Side-chain swaps in a minibinder against 4a-hydroxytetrahydrobiopterin dehydratase

The binding site on this 4a-hydroxytetrahydrobiopterin dehydratase from Alphaproteobacteria posed a mixed chemical problem. Aromatic and aliphatic side chains lay beside a polar region of carboxylates, histidines and arginines. Covering nonpolar groups is generally favorable, but polar groups that lose their water need new partners, and one binder had to accommodate both.

Target sequence: MEDGWREADGALLKSFRFRDFSEAFGFLARVALHAEKVDHHPEFTSVWNRVDFRLTSHDRGGVTERDHALAAAIDALDQRTSA

Starting minibinder, 94 residues: MSRKERKAMVEQALKEAISQKAAMQLFWKTLIKNLQPYIADQKKEAAANGNSPAALGYIAGAEAIVKVLKAILKSRTKYHKARIKEVKRQLAAV

The two are predicted to dock like this:
Amino acid sequence: MEDGWREADGALLKSFRFRDFSEAFGFLARVALHAEKVDHHPEFTSVWNRVDFRLTSHDRGGVTERDHALAAAIDALDQRTSA
Amino acid sequence: MSRKERKAMVEQALKEAISQKAAMQLFWKTLIKNLQPYIADQKKEAAANGNSPAALGYIAGAEAIVKVLKAILKSRTKYHKARIKEVKRQLAAV
């Protein structure tokens, strides 16, 4: 399973914190481009430097392999952990 | 595959296409919405520091980014609407 993701209420949940709004927005822009490529978009909220994701497949009524794949892709797009 | 099985497959594809459009729209709308308080904050900071040309230029750039994001939302909405129409046509042909 993807590190730091937890399953609750039919969704995969994870929060990310960045240095500032600029870093959080840049990360979200990369997530946006990936989501368009695979046609699977996460739900998120953000307050300045924090981004909270909720991944689920509404057409399937819960978590699917597409959500696990999206979680892994989001983690990979957070390049700070690969340095 | 029976006609019933083919129909069920296309019906699921339609549900997926509709769900994908809704999720895409929510994501881009949320992204656009979250930029607004940031721009408001930058305007407030610029005013507190004398509205330098550099600060005003930065704010204008951020506002232009909102316009680009809105254009993307519109373009992707058109794409997803066309996909839904095509799947509906396939369903009618089963």

The binder's first helix supplied most of the interface, running from the target's D59 and R60 loop to its F21 and W48, while the second helix reached target F25, E36 and D39. Each step applied one or more swaps to the best design so far. All structures, gains, losses and neutral effects described here were computed, not measured.

1. The swaps S19R+A23Y, in the first helix, gave a large predicted loss. Binder S19 had rested against target D59, and A23 had grazed target H41, but the variant could not be placed reliably on the target. Two bulky side chains may have crowded a space suited to small ones, although neither could be blamed individually. The starting design was retained.

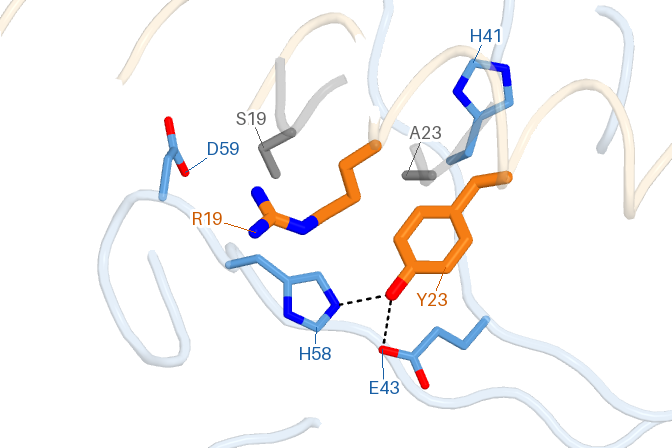
S19R+A23Y is shown with old side chains in gray, new ones in orange, and target H41, E43, H58 and D59 in blue. Each close-up shows one of several predicted models, with close polar atoms joined by dashes; only those that persist from model to model count as bonds in the text.

2. With N34T, in the first helix, the design scored far below the start. The asparagine had formed a hydrogen bond to S46 on a target strand, and the variant had no dependable binding orientation. In this background the bond may have helped to position the helix, with threonine too short to replace it. The swap was not kept.

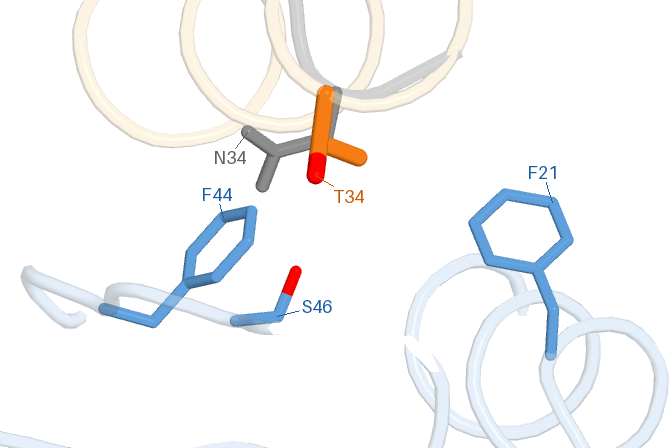
The N34T variant is overlaid on the earlier design's pose, beside target F21, F44 and S46.

3. Q12V, early in the first helix, was predicted to be neutral. Glutamine had hydrogen-bonded to target D59 and leaned on R60, whereas valine made no lasting contact. These interactions at the edge of the site apparently contributed little, and the starting design stayed.

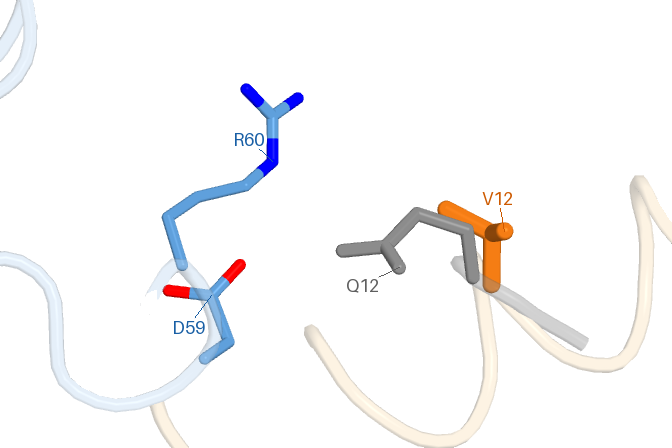
Q12V is shown with target D59 and R60.

4. Q20K, in the first helix, produced a far better predicted binder. Glutamine had simply lain against target D39. Lysine kept that contact and added hydrogen bonds to the D39 backbone and to target H40. A positive charge probably suited this acidic part of the loop, enough to outweigh the nearby like charge of target R66. This variant became the best design so far.

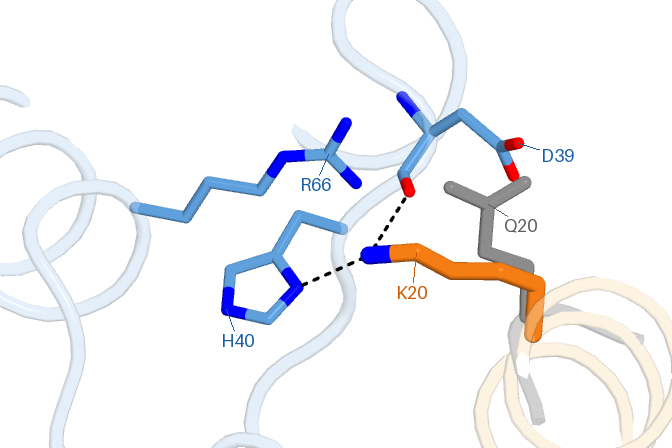
Q20K is shown with target D39, H40 and R66.

5. The first-helix pair N34T+P37G brought a predicted gain. In the K20 background, binder N34 only brushed target F21, F44 and S46, so it had no hydrogen bond left to lose, and threonine settled against F21. Binder position 37 stayed at the fringe of target W48. The contrast with step 2 could have reflected the presence of K20, the removal of a helix-distorting proline, or both, so neither swap earned sole credit. Both were carried forward with K20.

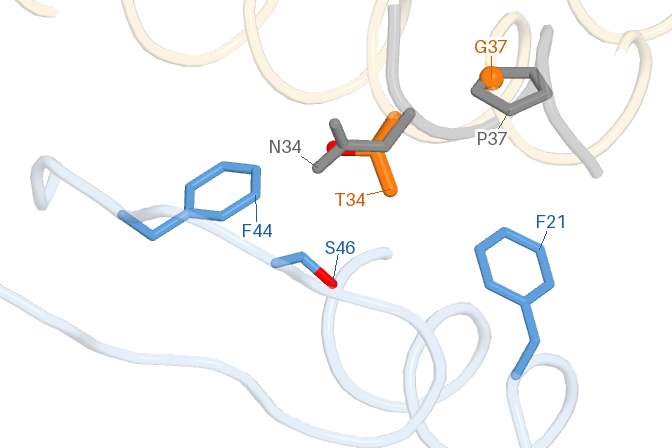
N34T+P37G is shown with target F21, F44 and S46.

6. After K20G+F27I, both in the first helix, the modelled interface deteriorated sharply, and no reliable placement remained. Glycine removed the side chain that had reached target D39 and H40. Isoleucine replaced a ring nestled among target V31, A32, H41, P42 and F44, and probably could not fill the same space. Either change might have been responsible, and both were dropped.

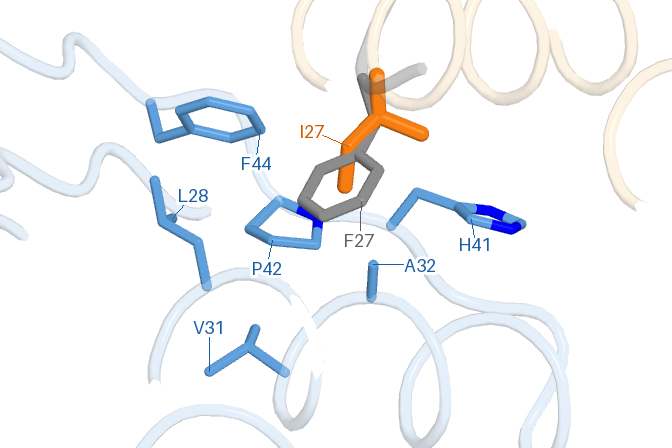
F27I is shown among target L28, V31, A32, H41, P42 and F44.

7. L69Q+R76H, in the second helix, was predicted to be deleterious. Binder position 69 only skimmed target F25, before and after. Histidine still touched target E36, but a hydrogen bond replaced arginine's salt bridge, as expected for a mostly uncharged side chain. Elsewhere, binder E16 lost its salt bridge to target R66, and K20 lost its packing against target D39 and its bond to H40. Weaker charge pairing was a plausible cause, though the swaps were not separated here. Neither was kept.

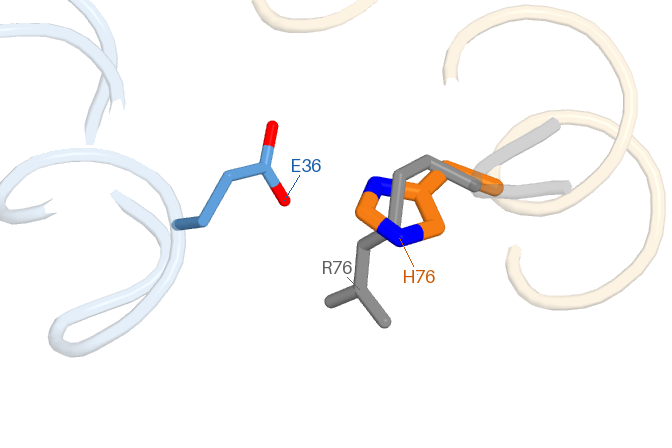
R76H is shown beside target E36.

8. Q12R, in the first helix, scored about level with the best design so far. Glutamine's hydrogen bond to the backbone of target D59 disappeared, and arginine found no steady partner. Placing a positive charge near an acidic residue was evidently not enough to form a salt bridge, and Q12 remained.

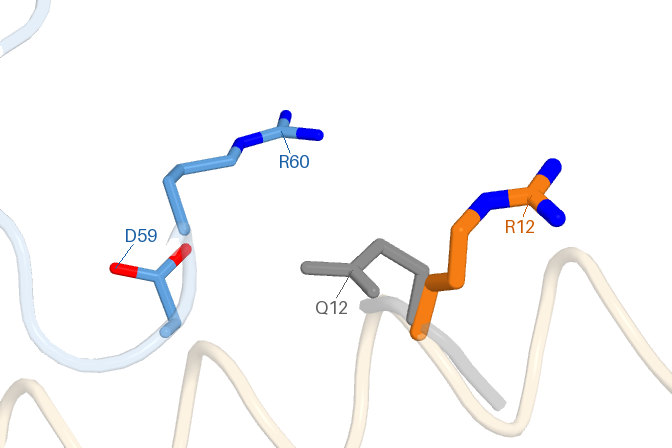
Q12R is shown with target D59 and R60.

9. T34F, in the first helix, gave neither a predicted gain nor a loss. Threonine had touched target F21, while phenylalanine also reached A24, F25, L28, S46 and W48. Binder L69 gained contact with target F25, but binder Y38 lost its contact with W48. That trade may have offset the extra packing, although the contacts did not fully explain the result. T34 was retained.

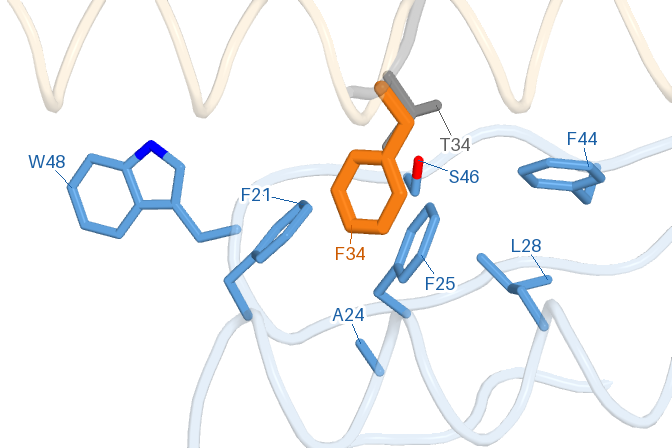
T34F is shown among target F21, A24, F25, L28, F44, S46 and W48.

10. The swap D41I, late in the first helix, was neutral in the predictions. Aspartate had rested on target W48, but isoleucine held no persistent contact despite being more hydrophobic. This peripheral contact seemed dispensable, and the swap was not adopted.

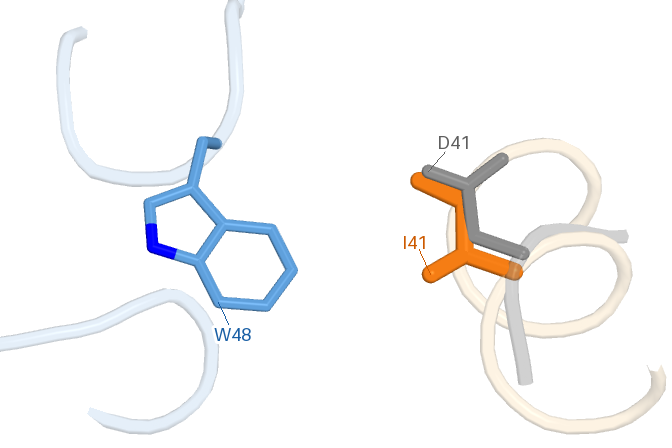
D41I is shown beside target W48.

11. With Q12K+E16R, in the first helix, the modelled interface neither improved nor deteriorated. K12 gave up the bond to the backbone of target D59. Binder E16 had formed a salt bridge with target R66 while lying against the negatively charged D59; arginine still lay against D59 but now faced a like charge in R66. The reversal probably exchanged one repulsion for another. Neither swap was carried forward.

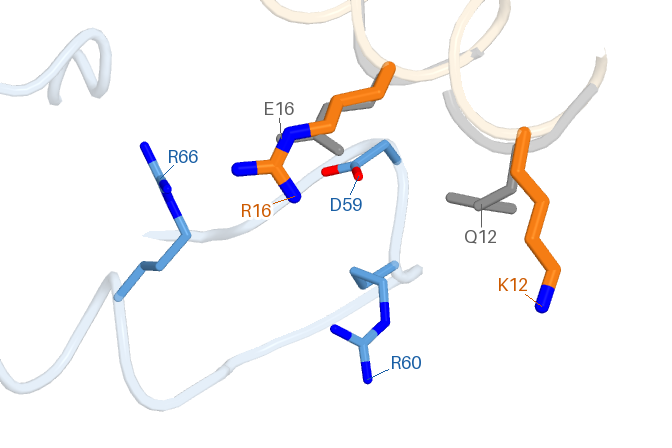
Q12K+E16R is shown with target D59, R60 and R66.

12. The adjacent first-helix swaps K15R+E16K scored about the same as the best design so far. Binder position 15 remained in marginal contact with target D59. K16 stayed against D59 but traded the salt bridge with target R66 for a like-charge approach, and binder Q12 lost its backbone hydrogen bond. With opposite target charges so close together, neither sign seemed preferred at position 16, and the pair was set aside.

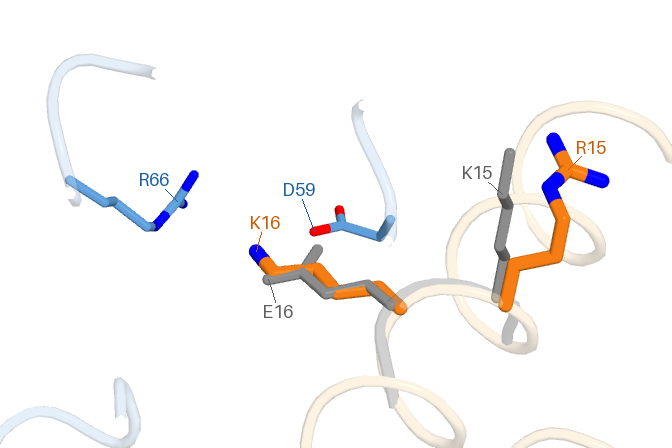
K15R+E16K is shown with target D59 and R66.

13. L69G, in the second helix, was predicted to be neutral. Leucine had only grazed target F25, so glycine had little contact to forfeit. Binder K20 also lost its hydrogen bonds to target D39 and H40, which suggested that its benefit owed more to charge than to those particular bonds. L69 was kept.

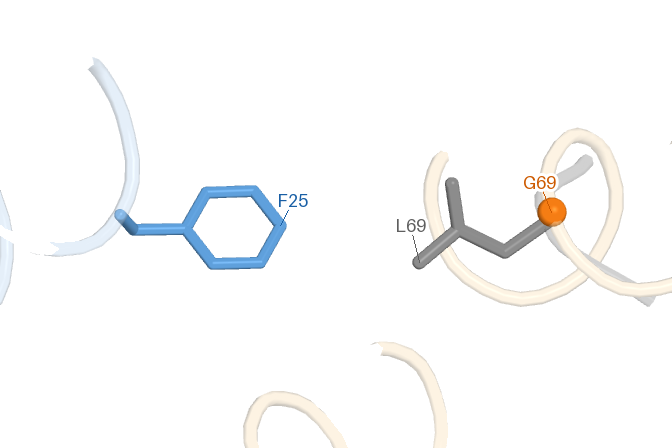
L69G is shown beside target F25.

14. R76Q, in the second helix, made a poorer predicted binder. Glutamine touched target E36 and hydrogen-bonded to it, but could not form arginine's salt bridge. Binder Q12 also lost its bond to target D59, a loss tolerated in other steps. Together with step 7, this single swap suggested that a neutral hydrogen-bond donor could not replace a positive charge opposite E36. R76 stayed.

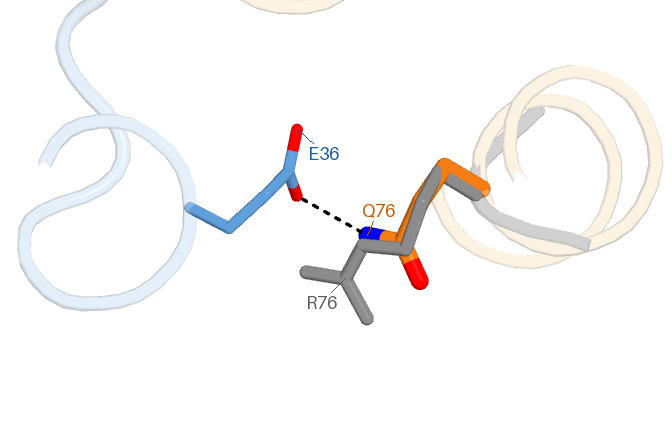
R76Q is shown beside target E36.

15. Q12V+Y38F, toward opposite ends of the first helix, left the prediction essentially unchanged. Valine lost the bond to the backbone of target D59, while phenylalanine kept tyrosine's contact with target F21 but not with W48. The tyrosine hydroxyl therefore appeared unnecessary. Neither swap was adopted.

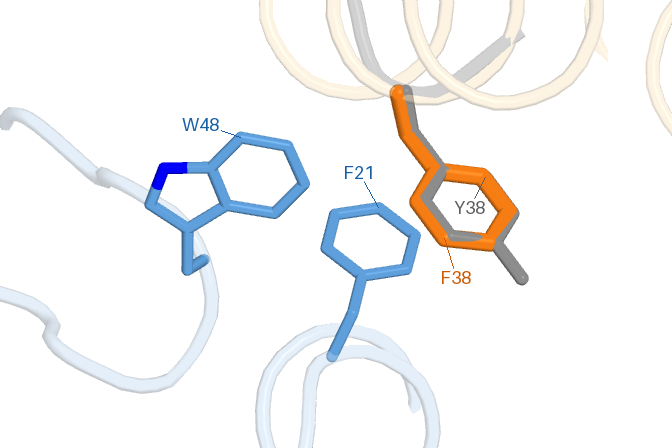
Y38F is shown with target F21 and W48.

16. E16N, in the first helix, scored on a par with the best design so far. Asparagine replaced the like-charge approach to target D59 with a hydrogen bond, but gave up the salt bridge to target R66. The effects may have cancelled, or the position may simply have mattered little. E16 remained.

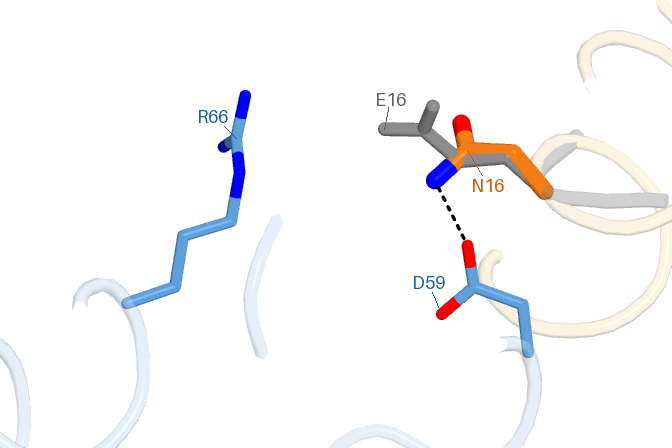
E16N is shown with target D59 and R66.

17. D41Q, in the first helix, was predicted to be neutral. Glutamine lay against target W48 as aspartate had, suggesting that the charge was unimportant there. At the other end of the interface, binder S19 gained a hydrogen bond to the backbone of target D59 as Q12 lost its own. The swap was not kept.

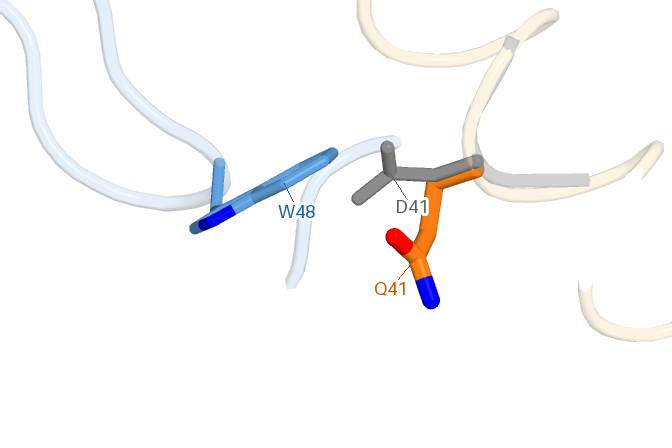
D41Q is shown beside target W48.

The best design overall was the variant from step 5, carrying Q20K+N34T+P37G. It was a far better predicted binder than the start, and its interface was modelled with confidence.

Final sequence: MSRKERKAMVEQALKEAISKKAAMQLFWKTLIKTLQGYIADQKKEAAANGNSPAALGYIAGAEAIVKVLKAILKSRTKYHKARIKEVKRQLAAV

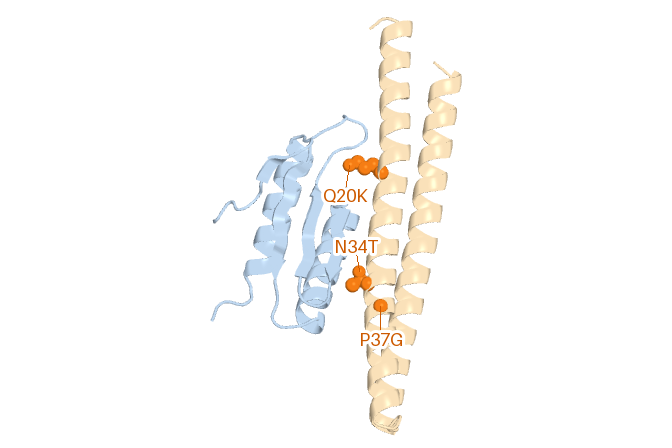
The whole final complex is shown with the target in pale blue, the binder in pale orange, and side chains that differ from the start as orange spheres.

Against this target, the predictions favored a nonpolar center supported by positive charges facing acidic residues. The clearest preferences were for lysine at binder position 20, beside target D39 and H40, and arginine at position 76, paired with target E36. In the center, binder F27 sat among target V31, A32, H41, P42 and F44, while binder T30, L31 and L35 covered the patch formed by target F21, F25, L28 and F44. Binder M24 met target H41, and W28 met target A32 and E36. The case for these central residues rested mainly on their modelled contacts, since only F27 was changed, and never alone.

Binder position 34 depended on context: threonine was strongly disfavored in the starting design, but with K20 and G37 present, threonine and phenylalanine served about equally. Binder positions 12, 15, 16, 38 and 41 accepted the alternatives tried without predicted benefit, as did position 69 with glycine. The predictions argued against introducing bulky side chains at positions 19 and 23 together, giving up K20 and F27 together, or removing the positive charge opposite target E36.